# Tuning a nanobody against a tail assembly chaperone

This site on a tail assembly chaperone poses a mixed chemical problem. Its helices and loops place charged side chains beside aromatic ones, so a binder must cover nonpolar surface without burying polar groups unpaired. All structures and outcomes here are computed, so each verdict reflects a predicted interface and not a measured affinity.

Target sequence: MKITVTLSNSEPIEVETTNPDRVRWDMTAAKHNWPKFTDAPFLGLTFLAWAALRRTGGYDGTWEQFSETDCLDIEADDPEAGEVEPDPTQSGLRLD

Starting nanobody: EVQLVESGGGVVQPGGSLRLSCAASGFAFLAYIMSWVRQAPGKGPEWVSSIQGSGGRTLYADSVKGRFTISRDNSKNTLYLQMNSLRPEDTALYYCARDDSFFSKPSFDYSSQGTLVTVSS

A model of the two together, with the target as the first chain:
């Protein structure tokens, strides 16, 4: 999955997330009692972008700096381009 | 369960070499920056080196640049530190740590028990 990150001081950065980043999200969210991805999709997407950038060297700041200050916008780029997630799925984006 | 288990410590003479290993389990090793930290007797912890998950970017404390080499083998979930040209001041407990980078750099959330490296004549 590709994520486009808009930073406060540069052109947008594209990063590709990997399954290790998603596993890191799951373990991190559990450790910190964060909501599930489906209940907090921007928290999840922002974390995935940050984790992938830290893994690959595209960003050198902390999670706190990234999530609170540097990341101005985030877009997940889906291969089918029409939807950011499956539309008919009731996975929690609209329901608890 | 997150586990970090180091090995390879021992006693060497000045100018000698040692290779430390750190076996990781219970987490997505590739996703994390990993670090080596040392603590000399009577001193606080000193960051030694870090390596990104991809293995491409490495960082070193000035005191070890050119002598120590950090590496990782993501297929074996193992972190390494090659220590060459060892000096008595390198004597310390060495441990590996996982860097979550949440609130500071570094920000270690798990670390190993440590292996003693003694450099003496």
């Amino acid at each position: 999955m590709k994520i486009t990150v808009t930073l406060s001081n540069s052109e947008p950065i594209e990063v590709e997330t990997t399954n290790p980043d998603r596993v890191r999200w799951d373990m991190t969210a559990a450790k910190h009692n964060w909501p599930k991805f489906t209940d907090a999709p921007f928290l999840g997407l922002t974390f995935l972008a940050w984790a992938a950038l830290r893994r690959t060297g595209g960003y050198d700041g902390t999670w706190e700096q990234f999530s609170e200050t540097d990341c101005l916008d985030i877009e997940a780029d889906d291969p089918e381009a029409g939807e950011v997630e499956p539309d008919p799925t009731q996975s929690g984006l609209r329901l608890d | 369960e997150v586990q970090l288990v180091e090995s390879g410590g021992g006693v060497v003479q000045p100018g000698g070499s040692l290779r430390l290993s750190c076996a990781a389990s219970g987490f997505a090793f590739l996703a994390y920056i990993m670090s080596w930290v040392r603590q000399a007797p009577g001193k606080g912890p000193e960051w030694v080196s870090s390596i990104q998950g991809s293995g491409g970017r490495t960082l070193y404390a000035d005191s070890v640049k050119g002598r120590f080499t950090i590496s990782r083998d993501n297929s074996k979930n193992t972190l390494y530190l090659q220590m060459n040209s060892l000096r008595p001041e390198d004597t310390a407990l060495y441990y590996c740590a996982r860097d979550d980078s949440f609130f500071s750099k570094p920000s270690f959330d798990y670390s190993s028990q440590g292996t003693l490296v003694t450099v003496s004549s």

Numbering is sequential along each chain, with no antibody scheme. Each mutant is built on and compared with the template, the best design so far. All mutations are in the nanobody.

## D to N at position 100, S to N at 101, F to E at 102

Binder D100 hydrogen-bonds to target R24, S101 to R54 and W63, and F102 nestles among target aromatics. The predicted effect on binding is strongly unfavorable. No reliable pose emerges. Burying glutamate among rings is plausibly costly, but the mutations cannot be separated.

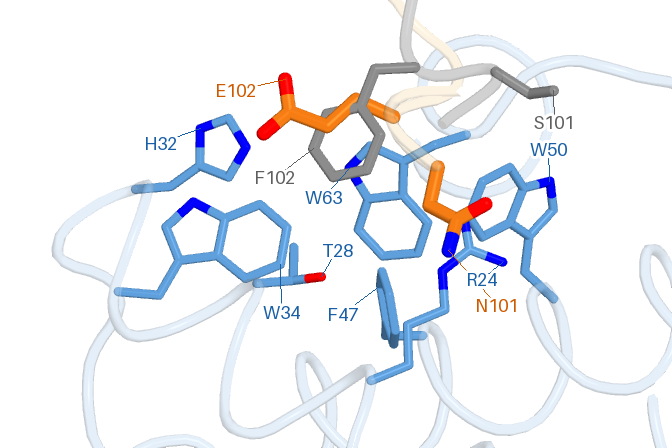
Mutations to N101 and E102 are overlaid on the earlier pose (old side chains gray, new orange), with target residues including W34, W50 and W63 in blue. These views use one predicted model apiece and draw its polar contacts as dashes; the discussion ignores those that don't recur across predictions.

## Y to D at position 32, D to F at 100, F to W at 102

Binder Y32 and D100 contact target R24, while F102 lies against the aromatic cluster. In silico, these mutations should sharply lower affinity. The pose is uncertain, and keeping position 102 aromatic is not enough in this combination.

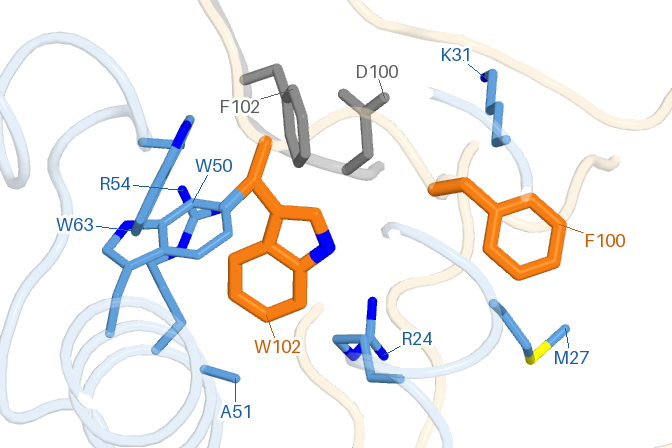
Mutations to F100 and W102 appear with target R24, W50 and W63.

## S to W at position 101

Binder S101 rests against target W50 and hydrogen-bonds to R54 and W63. Tryptophan is flagged for a large predicted affinity loss. No dependable pose results, perhaps because the indole needs too much room.

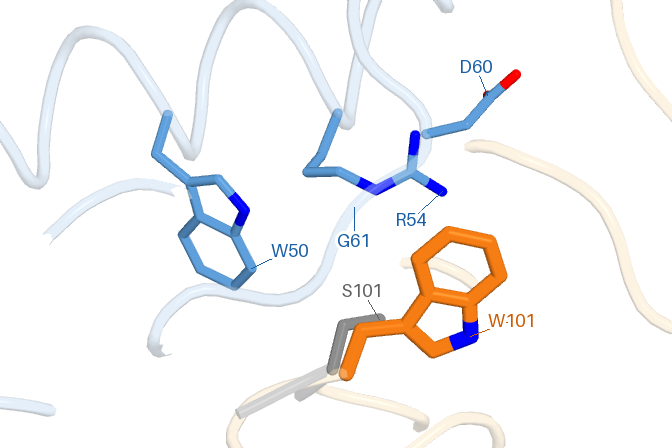
The mutation to W101 appears with target W50 and R54.

## G to I at position 26, L to I at 30, G to S at 53

Binder L30 touches target P20 and R55, while G26 grazes target M27 and G53 grazes R55. Prediction places this mutant far below the template. Without a trustworthy pose, the cause stays unresolved.

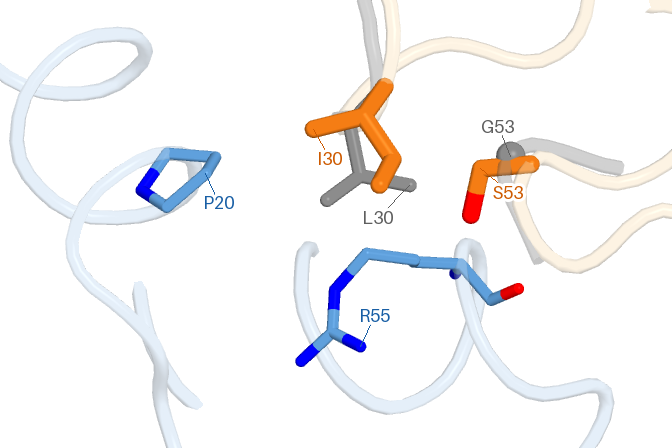
Mutations to I30 and S53 are overlaid on the earlier pose with target P20 and R55.

## S to Y at position 101

Tyrosine replaces the serine beside target W50 and R54, and the computed verdict is strongly unfavorable. The complex cannot be placed reliably. Tyrosine keeps a hydroxyl, but probably holds it too far out to substitute.

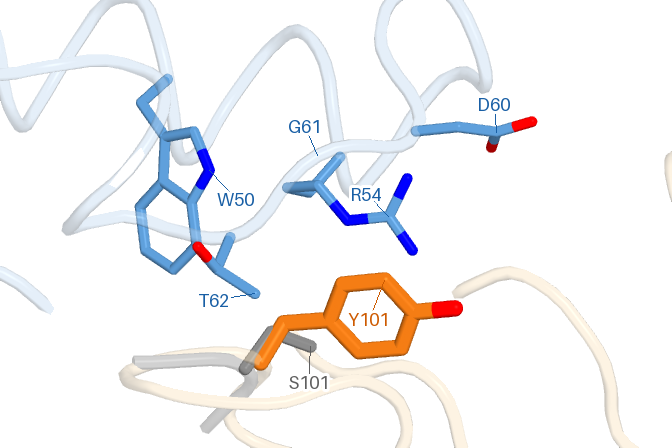
The mutation to Y101 appears with target W50, R54 and T62.

## A to P at position 28

Binder A28 lies against target P20 and V23. In silico, proline should raise affinity, and this mutant becomes the template. P28 keeps both contacts and adds target R24. Its ring may supply extra packing surface while stiffening the loop.

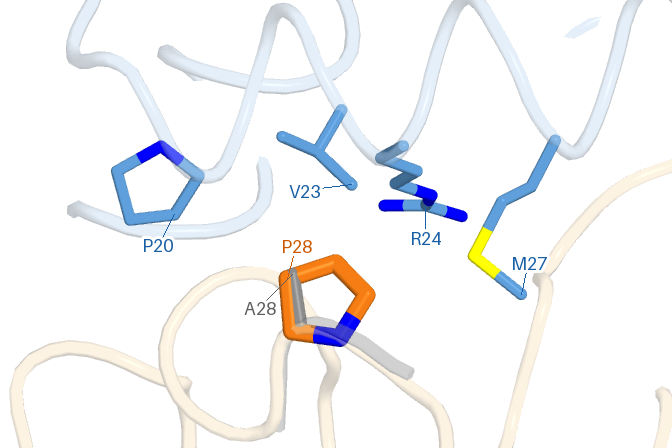
The mutation to P28 appears with target P20, V23 and R24.

## F to V at position 27

Binder F27 leans on target M27. Valine is flagged for a large predicted affinity loss. It makes no lasting contact, apparently being too short. Binder P28 now touches M27, and binder R98 no longer sits near the like-charged target K31, but these changes do not compensate.

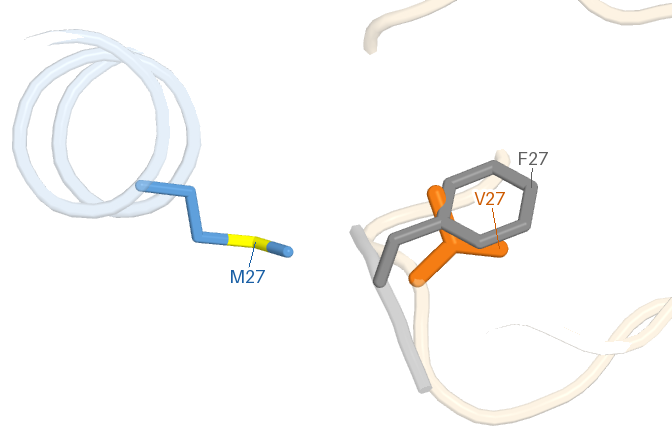
The mutation to V27 appears with target M27.

## S to R at position 101

Binder S101 contacts target W50, R54 and W63. Modelling puts arginine far below the template, with no credible pose. Repulsion from R54 could contribute, although the neutral replacements suggest size matters too.

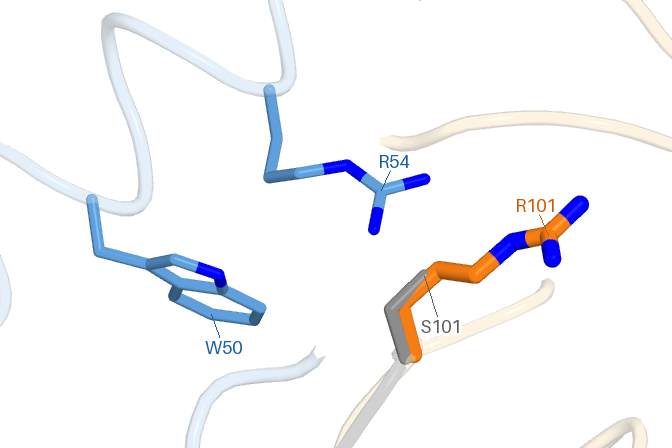
The mutation to R101 appears with target W50 and R54.

## S to L at position 101

Leucine replaces the same serine, a hydrogen-bond partner of target R54. The predicted effect is strongly unfavorable, and the pose is unresolved. Aromatic, charged and aliphatic replacements fare alike, suggesting a need for smallness, serine's hydroxyl, or both.

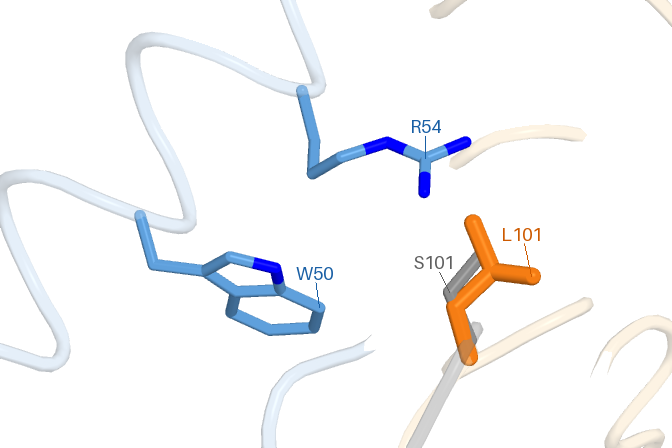
The mutation to L101 appears with target W50 and R54.

## F to M at position 103

Binder F103 rests on target E64. In silico, methionine should leave affinity about the same, so the template stays. M103 keeps that contact, implying the ring offers nothing special.

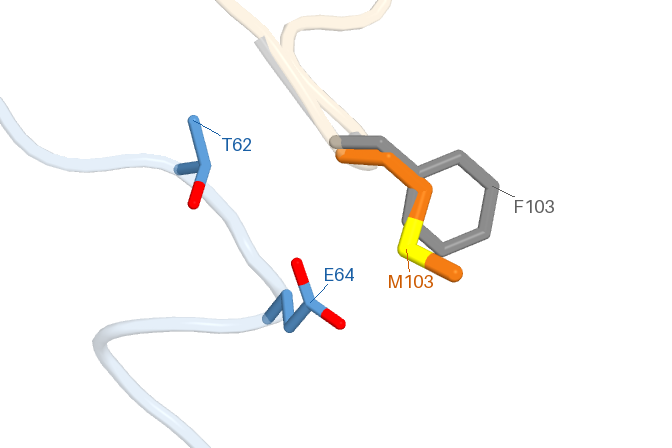
The mutation to M103 appears with target T62 and E64.

## F to G at position 103

Glycine removes the side chain lying against target E64. It is flagged for a predicted affinity gain and joins the template. G103 makes a backbone hydrogen bond to target T62, which binder S101 also now touches. Target R54 gains packing from binder I33 and a salt bridge from D99.

Binder R98 no longer lies near target K31, D100 loses its bond to target R24, and S101 leaves target W50. Glycine's flexibility probably lets the loop settle differently.

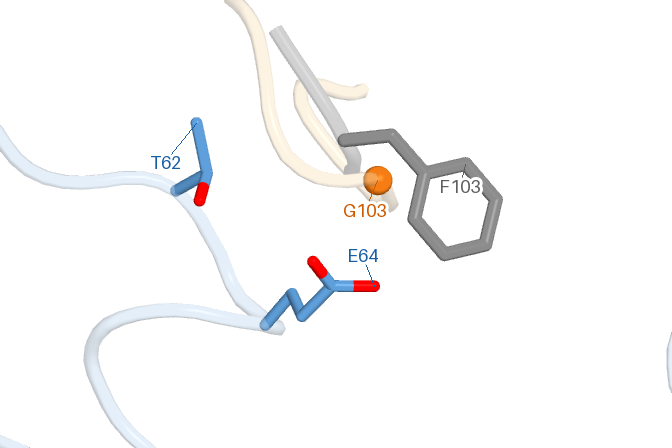
The mutation to G103 appears with target T62 and E64.

## F to L at position 27, S to D at 54, K to R at 105

Binder F27 touches target M27, S54 hydrogen-bonds to target R55, and K105 now only brushes target T62. Prediction puts the mutant roughly level with the template, which is retained.

L27 loses M27 as P28 picks it up, D54 keeps only the backbone-to-backbone bond, and R105 stays peripheral. Valine lost M27 too, so contacts do not explain the milder result.

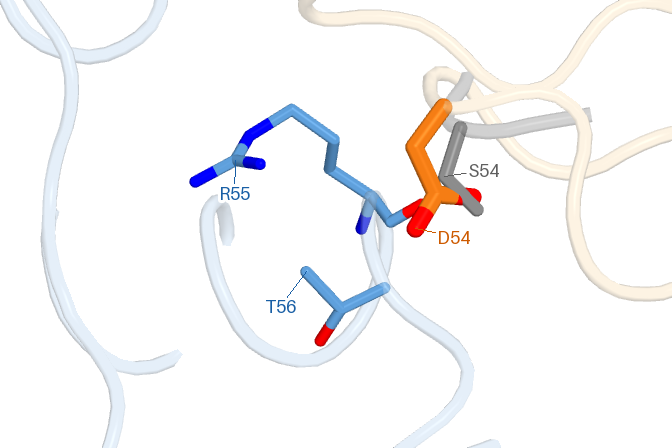
The mutation to D54 appears with target R55 and T56.

## Q to S at position 52

Binder Q52 sits against target G57. The computed verdict on serine is unfavorable. S52 only skims target R54, R55 and G57, and probably leaves a gap.

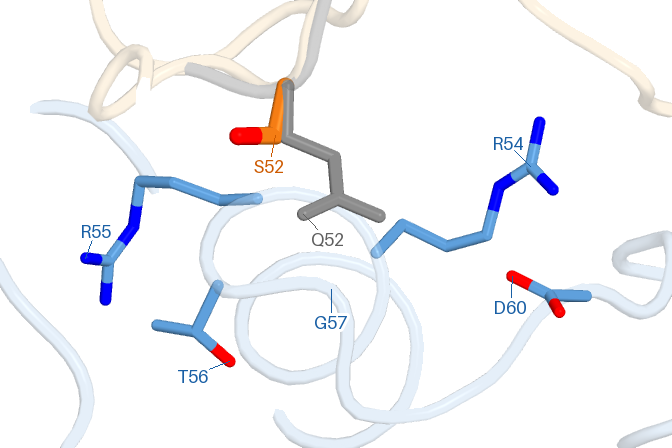
The mutation to S52 appears with target R54, R55 and G57.

## L to Q at position 30, I to W at 33, Q to S at 52

Binder L30 now only grazes target P20 and R55, while I33 meets target R54 and Q52 meets G57. In silico, the combination should raise affinity, and it becomes the template.

Q30 packs against P20, and W33 lies on R54 and hydrogen-bonds to its backbone. Binder D100 regains target R24, S101 trades target T62 for W50, and D99 loses its salt bridge. Tryptophan offers arginine a broad face, and S52, unfavorable alone, may make room for it. Neither W33 nor Q30 is tested separately, so credit belongs to the set.

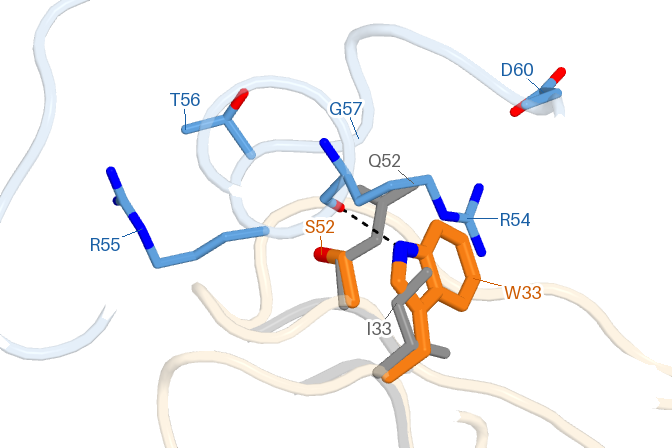
Mutations to W33 and S52 appear with target R54, R55 and G57.

## P to N at position 28

Binder P28 covers target P20, V23 and R24. Modelling places asparagine far below the template. N28 retains only P20, suggesting that a flexible, polar residue fits this patch poorly. Farther off, binder S101 loses target W50 and R54 but touches T62, and binder D99 again pairs with R54.

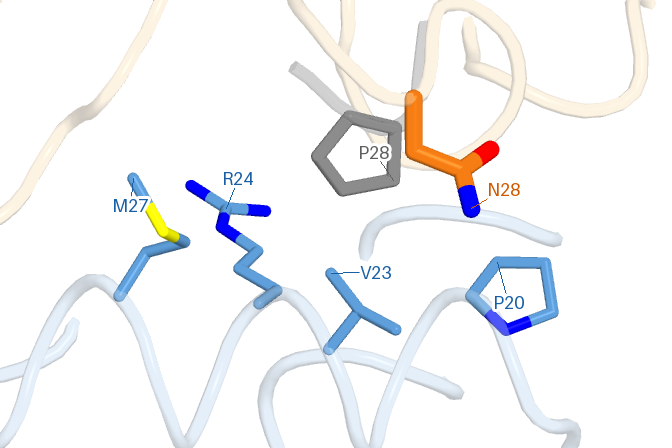
The mutation to N28 appears with target P20, V23 and R24.

## R to T at position 57

Binder R57 forms a salt bridge with target D60 and hydrogen-bonds to the backbone of target G57. The predicted effect of threonine is unfavorable. It merely brushes target T56 and G57, presumably lacking the necessary reach and charge.

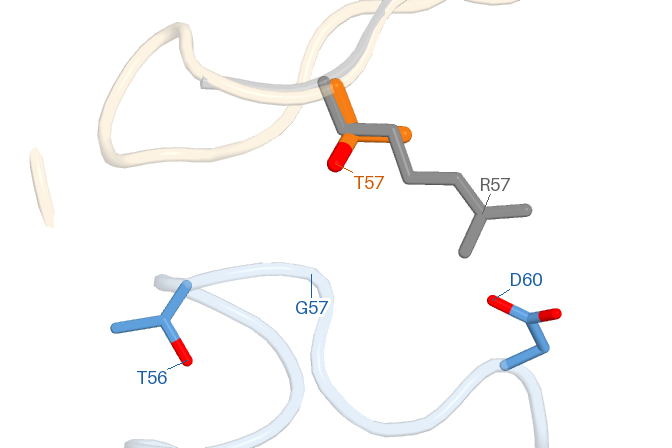
The mutation to T57 appears with target T56, G57 and D60.

## What this target wants from a binder

The best design carries A to P at position 28, L to Q at 30, I to W at 33, Q to S at 52 and F to G at 103. Its interface is confidently modelled, and its predicted binding is far better than the start's.

Final nanobody: EVQLVESGGGVVQPGGSLRLSCAASGFPFQAYWMSWVRQAPGKGPEWVSSISGSGGRTLYADSVKGRFTISRDNSKNTLYLQMNSLRPEDTALYYCARDDSFGSKPSFDYSSQGTLVTVSS

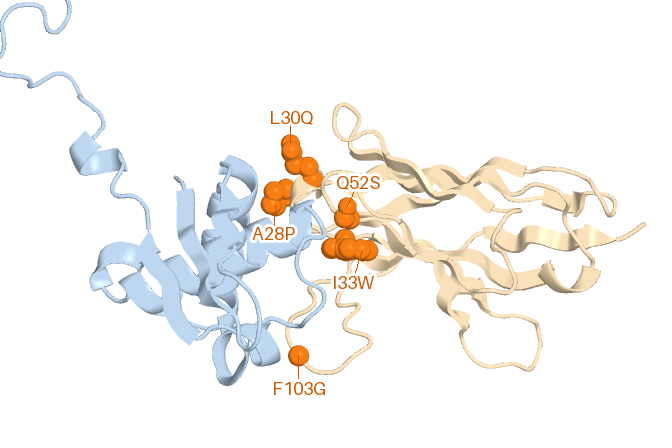
The final complex shows the target in pale blue and the binder in pale orange, with side chains that differ from the start as orange spheres.

The predictions favor a small serine at binder position 101 and glycine at 103, flanking F102 in the target's aromatic cluster. The case for F102 rests mainly on its contacts, since it is never mutated alone. They also favor proline at 28 against the target's helix, phenylalanine at 27 to reach target M27, and a long, positive side chain at 57 for target D60. Binder Q30, W33 and S52 are favored as a group.

The predictions argue against larger residues at 101, valine at 27, asparagine at 28, threonine at 57, and serine at 52 without its accompanying mutations.